Antibody Fv edits against a Mucilaginibacter AraC-like ligand binding domain

The site on this Mucilaginibacter protein, which contains an AraC-like ligand binding domain, posed a mixed chemical problem. Its strands and loops set leucines and isoleucines among acidic and basic side chains, so a binder had to cover hydrophobic surface without stranding a charge.

Target sequence: MNTLTPFNMTELLHNDHYKIATIELAAGTNMPRHFSDCEGFLIVEKGSALLIYPGQTFELSSGSNLSIPPNEHHLIKVIEDFKAYLVLGNKSSVTFPNLS

Starting Fv: VH: DVQLQESGPSLVKPSQTLSLTCSVTGDSVTNIVLSWIRKFPGNRLEYMGYVTPSGKTLYNPSLKSRISITRDTSKNQYYLDLNSVTTEDTATYYCANIKLDYWGQGTLVTVSA VL: DIVLTQSPATLSVTPGNSVSLSCRASQSVNAKLHWYQQKSHESPRLLIKFVSTRESGIPSRFSGSGSGTDFTLSINSVETEDFGMYFCQQDYKNPPTFGGGTKLEIK

A model of the two together, with the target as the first chain:
Amino acid sequence: MNTLTPFNMTELLHNDHYKIATIELAAGTNMPRHFSDCEGFLIVEKGSALLIYPGQTFELSSGSNLSIPPNEHHLIKVIEDFKAYLVLGNKSSVTFPNLS
Amino acid sequence: DVQLQESGPSLVKPSQTLSLTCSVTGDSVTNIVLSWIRKFPGNRLEYMGYVTPSGKTLYNPSLKSRISITRDTSKNQYYLDLNSVTTEDTATYYCANIKLDYWGQGTLVTVSA
Amino acid sequence: DIVLTQSPATLSVTPGNSVSLSCRASQSVNAKLHWYQQKSHESPRLLIKFVSTRESGIPSRFSGSGSGTDFTLSINSVETEDFGMYFCQQDYKNPPTFGGGTKLEIK
């Protein structure tokens, strides 16, 4: 399957309560600036990245896990080939305000 | 307030290693992601790379064979080593945070025989 | 590498007049395009982030616009303290890159 998204995101599970997706990004790339309308939970399997908010930057590595606040713009800059899982509410949406 | 200040020799001979230190001072400032940038004569800016608090790095590919960025988090100091310099490495060197919204004053390094 | 081409290289202006500085990217930068000012003997100063968002403390006479590969920094009613170098910068792909700069000077 040829994906047209700016990053590799694959849905693993979507039920009546939540959905789980994987995110895979190569070193030196990033996700576009974005936000979600609900709280998410990010679990890093491998690699490393920076999670950048307007006021703070978090370093992510294998085993990192953290809550992603709703409605806050952030971006991810990848340091080493990165794979993570993102858990979201089953009706959540993600907005990329600057993607044309 | 957070302050970044570059220090090191102002003159380096060709083929040697250019070594600079960025010192971070100020209230409650620890463990930042630190970038190095340089400005050549003629006003061209080049992003060199960064180092994270855990020591992970991402370098400009054009410099990858010669560059090392390291840190000592206990001292809030960050280091740039650039190997095998030539006169083309003459530039003003800056440290800055990852977002490039906070910069040091810069230090001019001249590479000359 | 993503090449940012700034034009004009030099822009002469009488204080009080308005100007526009151009930055063109060799490919889409996904709105990760920022503008910096650098005056003589100073460090670069972030003016505009993400195409159009003014950094805190930057006067409202500075504004940014554009999309895709074409971006503009506008200075409405240039003041004497505005003379100096202006750089665009992309942070979409490694390595981050800067444009060659536009020198804003007094006419």

All structures and outcomes came from computational prediction, and none was measured at the bench. Numbering runs sequentially along each chain. Binder residues are marked VH or VL; unmarked residues belong to the target. Each variant was compared with its parent, the best design up to that point.

1. With aspartate in place of VH Thr57 and threonine in place of VL Asn30, the variant was predicted to associate less readily than the parent. VH position 57 only grazed Ile79 either way, while VL Thr30 lost the asparagine's packing against Pro32. Either that loss or an acid beside a hydrophobic residue could have been responsible.

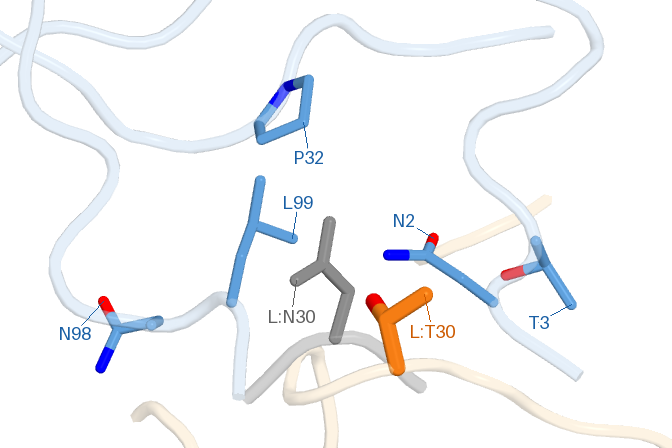
VL Asn30 to threonine near target Pro32, Asn98 and Leu99, with the old side chain gray, the new one orange and target residues blue. Only one of the repeated predictions is pictured each time, with dashes for its possible hydrogen bonds; only those that persist from model to model count as bonds in the text.

2. Isoleucine in place of VH Thr52 and leucine in place of VH Ser54 brought a large predicted loss in complex formation. Both original CDR-H2 residues had hydrogen-bonded to Glu59, and the variant could not be placed reliably. Removing two hydroxyls probably left that carboxylate short of partners.

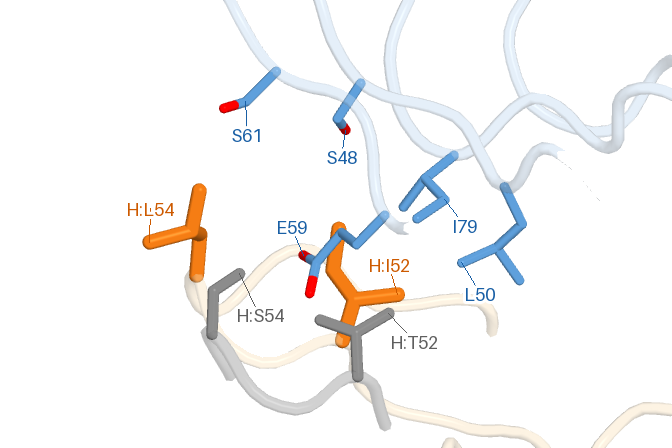
VH Thr52 to isoleucine and VH Ser54 to leucine, overlaid on the parent's pose near Leu50 and Glu59.

3. With histidine in place of VH Ser54 and arginine in place of VL Lys32, the modelled interaction was strongly disfavoured. The serine had bonded to Glu59 and the lysine to the Met31 backbone. No dependable pose emerged to show whether either larger replacement crowded its site.

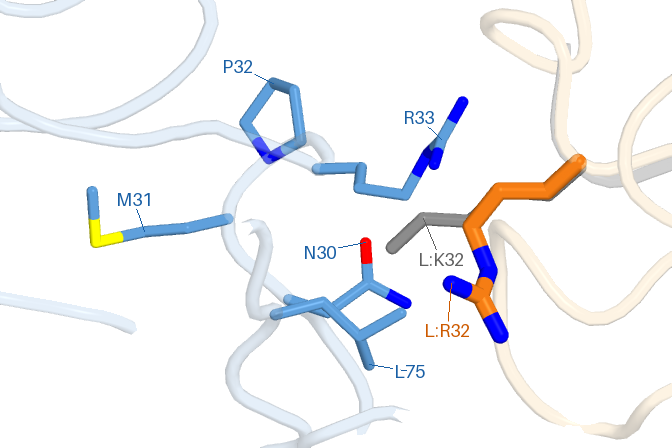
VL Lys32 to arginine, overlaid on the parent's pose near Asn30, Met31 and Pro32.

4. Glutamate in place of VL Thr53 and tryptophan in place of VL Tyr92 gave an interaction predicted to gain strength over the parent's. The threonine had made no consistent contact, whereas the glutamate formed a salt bridge with Arg33. The tryptophan kept the backbone hydrogen bond to Asn30 and laid its broader ring against Asn30 and Pro32. Either addition could have helped, and both were carried forward.

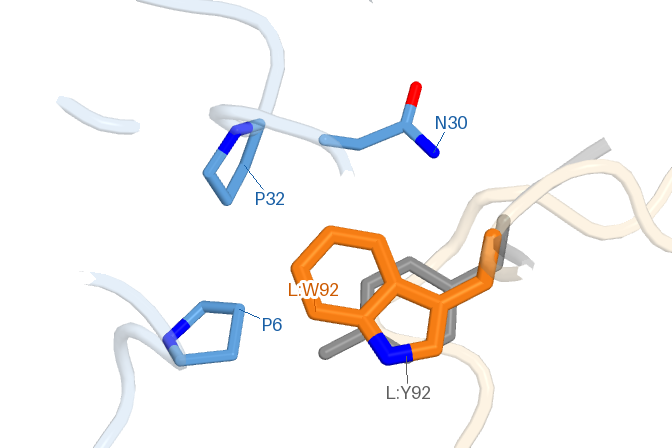
VL Tyr92 to tryptophan beside Pro6, Asn30 and Pro32.

5. Arginines in place of VH Tyr50 and VH Lys56 made what was predicted to be a much poorer binder, with no trustworthy pose. The tyrosine had covered Leu50 and Ile79, a hydrophobic patch ill suited to a charge. That edit seemed the likelier cause, since the other preserved the positive charge that had paired with Glu80.

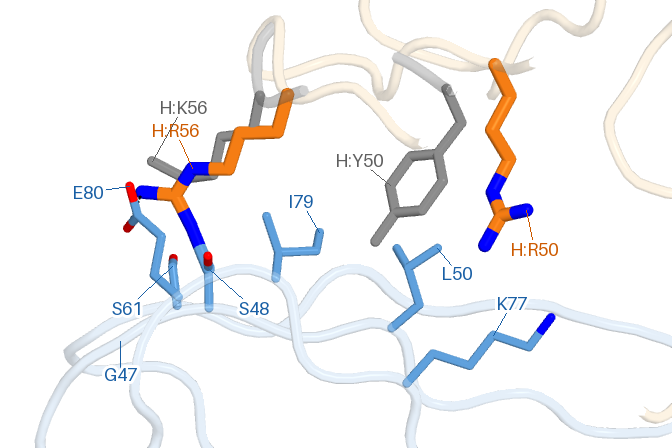
VH Tyr50 and VH Lys56 to arginines, near Leu50, Ile79 and Glu80.

6. With glutamate in place of VL Phe50, threonine in place of VL Lys93 and leucine in place of VL Asn94, the variant was expected to associate less readily. VL Glu50 hydrogen-bonded to Asn98 and the Arg33 backbone but gave up the ring's packing on Leu75. VL position 93 stayed marginal, VL Leu94 lost the backbone bond to Gly28, and VL Lys32 lost a bond to Asn30. The new contacts, including extra packing by VH Lys56, apparently did not compensate.

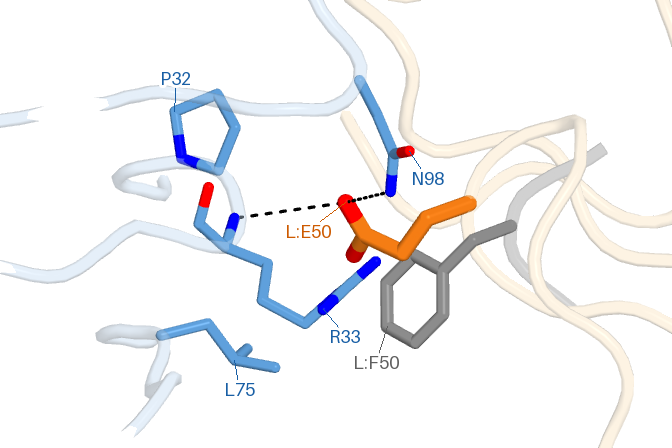
VL Phe50 to glutamate among Arg33, Leu75 and Asn98.

7. Phenylalanine in place of VH Thr52 and aspartate in place of VL Glu53 caused a large computed loss in complex formation and left the pose uncertain. The ring could not replace the threonine's hydrogen bond to Glu59, and the shorter acid may not have reached Arg33.

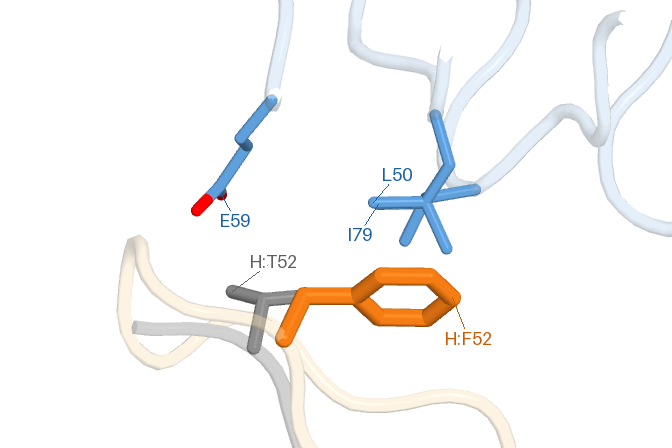
VH Thr52 to phenylalanine, overlaid on the parent's pose near Leu50, Glu59 and Ile79.

8. With aspartates in place of VH Ser54 and VL Asn30, and valine in place of VL Phe50, predicted interaction was heavily disfavoured. The originals had contacted Glu59, Leu99, and Arg33 with Leu75, respectively. Without a credible pose, repulsion from Glu59 and reduced cover for Leu75 remained only plausible explanations.

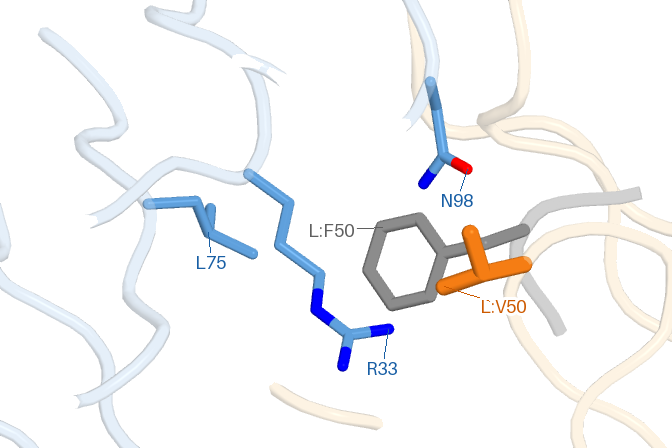
VL Phe50 to valine near Arg33, Leu75 and Asn98.

9. Arginine in place of VH Lys56, with glycines in place of VL Ala31 and VL Lys93, strengthened the modelled interaction. The lysine at VH position 56 had packed against Ser48 and paired with Glu80. Arginine's broad guanidinium group bridged both Glu59 and Glu80, and the residue also hydrogen-bonded to Ser48 and packed against Ile79. The glycines reduced contact with Asn98, Gly28 and Asn30, and VL Asn94 lost its backbone bond to Gly28. Arginine thus looked the likeliest contributor, though it was not isolated. All three edits were kept.

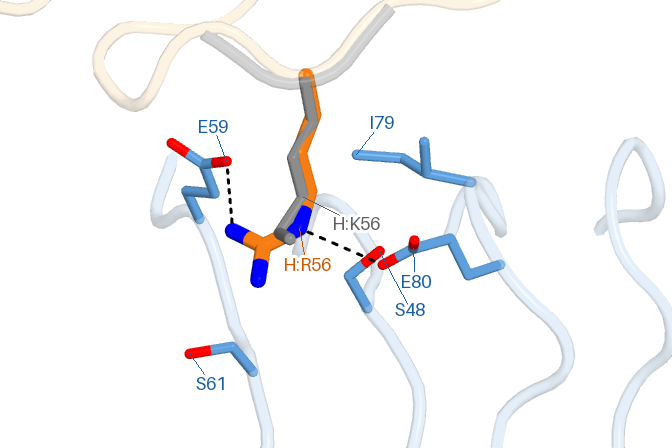
VH Lys56 to arginine among Ser48, Glu59, Ile79 and Glu80.

10. Isoleucine in place of VH Arg56, tyrosine in place of VL Phe50 and leucine in place of VL Asn94 yielded a far poorer predicted binder, with no reliable pose. Isoleucine could make neither of the arginine's salt bridges. The VL edits may also have disturbed contacts with Arg33, Leu75, Asn98 and Gly28.

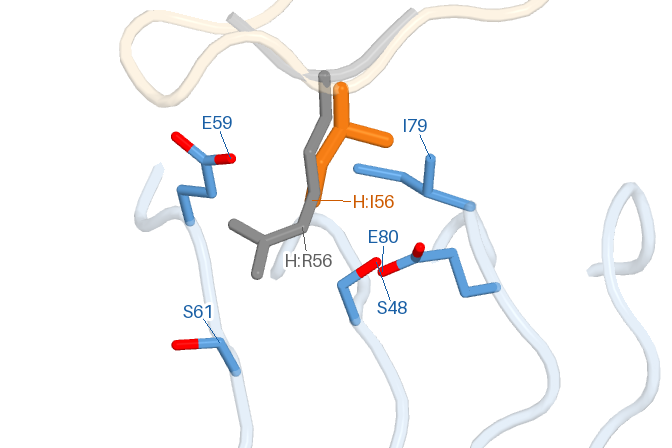
VH Arg56 to isoleucine, overlaid on the parent's pose near Ser48, Glu59 and Glu80.

11. With lysines in place of VH Tyr50 and VH Thr57, the variant was predicted to associate much less readily, and its placement was unresolved. The threonine had only brushed Ile79. As in variant 5, a positive charge replaced the ring covering Leu50 and Ile79, this time again risking repulsion from Lys77.

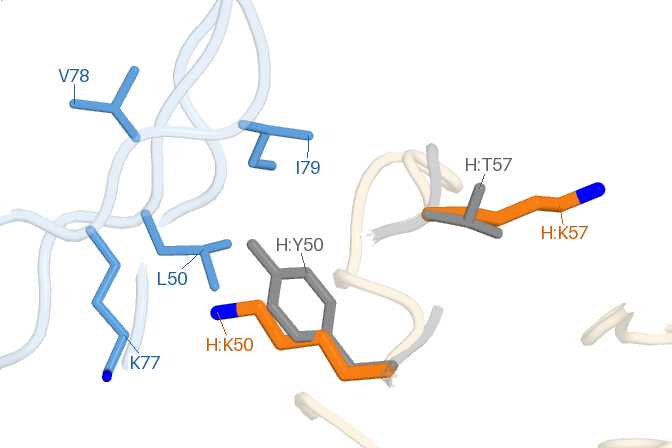
VH Tyr50 and VH Thr57 to lysines, overlaid on the parent's pose near Leu50, Lys77 and Ile79.

12. Lysine in place of VH Asn31 and glycine in place of VL Asn30 made essentially no difference to predicted complex formation. VH position 31 had no lasting contact either way. The glycine gave up packing on Leu99, perhaps offset by VL Lys32 settling against Leu75. The parent was retained.

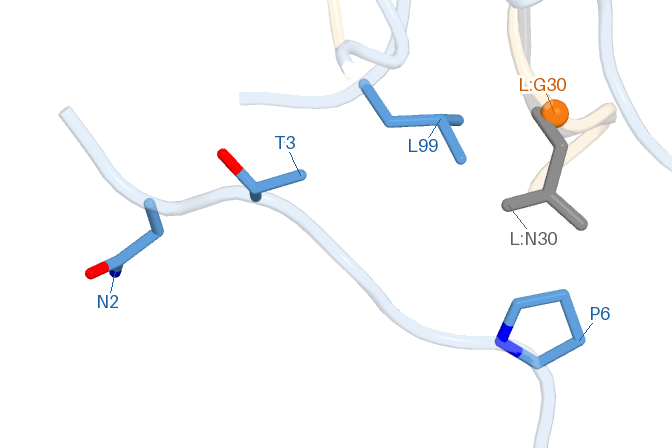
VL Asn30 to glycine near Pro6 and Leu99.

13. With glutamine in place of VL Asn30 and asparagine in place of VL Asp91, computed interaction was sharply disfavoured, and no convincing pose was found. VL Asn30 had rested on Leu99, while the aspartate had held Lys77 through a salt bridge and a backbone hydrogen bond. Neutralising that acid probably mattered more, although the longer glutamine may also have fitted poorly.

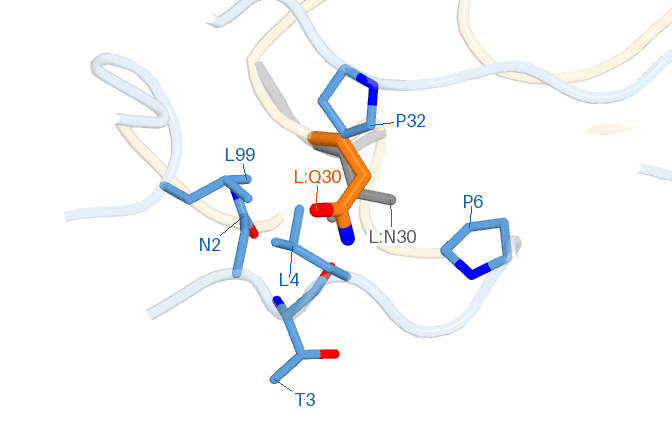
VL Asn30 to glutamine, overlaid on the parent's pose near Pro32 and Leu99.

14. Leucine in place of VL Gly31, with glutamines in place of VL Phe50 and VL Glu53, greatly weakened the predicted interaction. The leucine gained packing on Arg33 and Asn98, but the glutamines only skimmed Arg33, losing the salt bridge and the ring's contact with Leu75. VH Ile98 also left Lys77, VL Asn30 left Leu99 and VL Lys32 lost its bond to Asn30, suggesting a wider loosening.

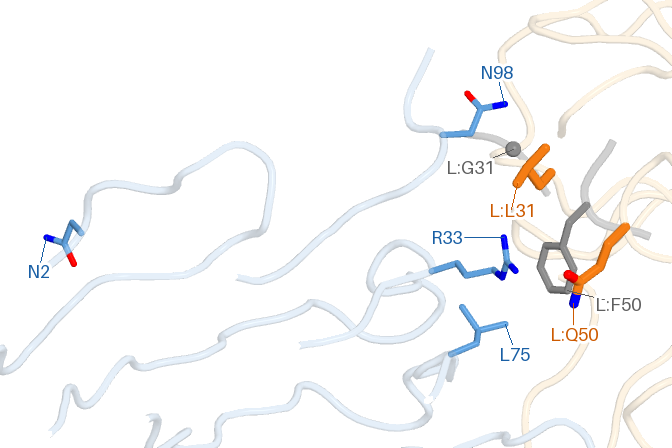
VL Gly31 to leucine and VL Phe50 to glutamine near Arg33, Leu75 and Asn98.

15. Alanine in place of VL Lys32 and phenylalanine in place of VL Asn94 produced a better predicted binder than the parent. The lysine had hydrogen-bonded to Asn30 but sat close to the like-charged Lys77; alanine made no regular contact. The phenylalanine packed against Gly28, as the asparagine had. Relieved repulsion or broader packing may have outweighed the lost hydrogen bonds, including one from the VL Asp91 backbone to Lys77. Both edits were carried forward.

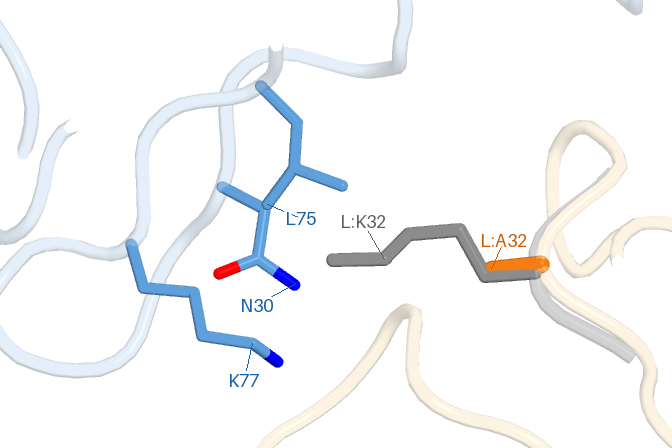
VL Lys32 to alanine near Asn30, Leu75 and Lys77.

16. With leucine in place of VH Ser54, aspartate in place of VH Ile98 and serine in place of VL Gly31, the variant was predicted to associate less readily. The leucine kept only the backbone hydrogen bond to Glu59, adding some packing, and the serine bonded to the Asn98 backbone. The aspartate traded packing on Leu50, Ile52 and Lys77 for a hydrogen bond to Thr57. VH Lys99 shifted off Ile52, and VL Phe50 left Leu75. New polar contacts apparently failed to repay the lost hydrophobic cover.

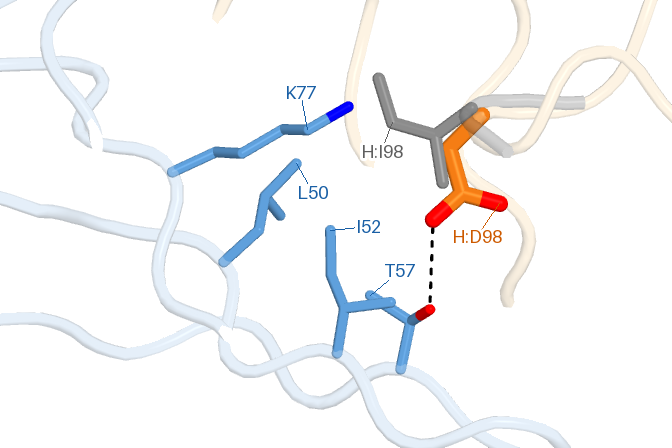
VH Ile98 to aspartate among Leu50, Ile52, Thr57 and Lys77.

The best design overall was variant 15, which combined the edits of variants 4, 9 and 15. It was predicted to bind far better than the starting Fv, through a confidently modelled interface.

Final Fv: VH: DVQLQESGPSLVKPSQTLSLTCSVTGDSVTNIVLSWIRKFPGNRLEYMGYVTPSGRTLYNPSLKSRISITRDTSKNQYYLDLNSVTTEDTATYYCANIKLDYWGQGTLVTVSA VL: DIVLTQSPATLSVTPGNSVSLSCRASQSVNGALHWYQQKSHESPRLLIKFVSERESGIPSRFSGSGSGTDFTLSINSVETEDFGMYFCQQDWGFPPTFGGGTKLEIK

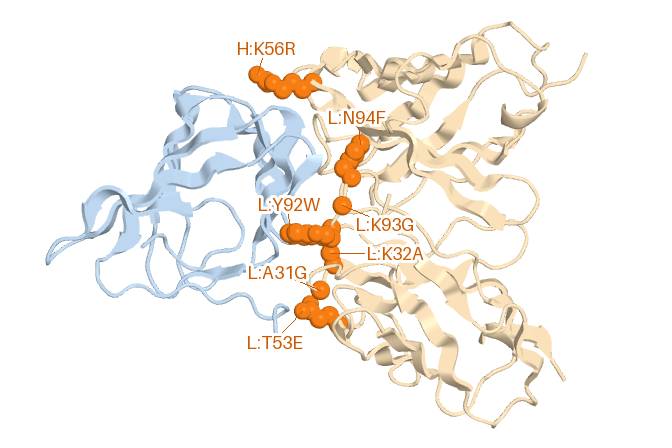
The final complex, with the target pale blue, the binder pale orange and side chains differing from the start as orange spheres.

Because edits came in groups, the target's preferences were inferred from patterns. The predictions favoured hydrophobic cover for Leu50, Ile52 and Ile79, supplied by VH Val33, VH Tyr50 and VH Ile98, and VL Phe50 against Arg33 and Leu75. Large aromatics at VL positions 92 and 94 suited the surface around Pro32 and Gly28. Charged residues were best given complementary partners: small hydroxyl side chains at VH positions 52 and 54 for Glu59, VH Arg56 for Glu59 and Glu80, VL Asp91 for Lys77 and VL Glu53 for Arg33.

The predictions argued against charges at VH positions 50 and 98, bulky replacements for the hydroxyls facing Glu59, neutralising the salt bridges, and probably a positive charge at VL position 32. Every variant that replaced VL Phe50 fared worse, and extra hydrogen bonds did not rescue those that uncovered hydrophobic surface.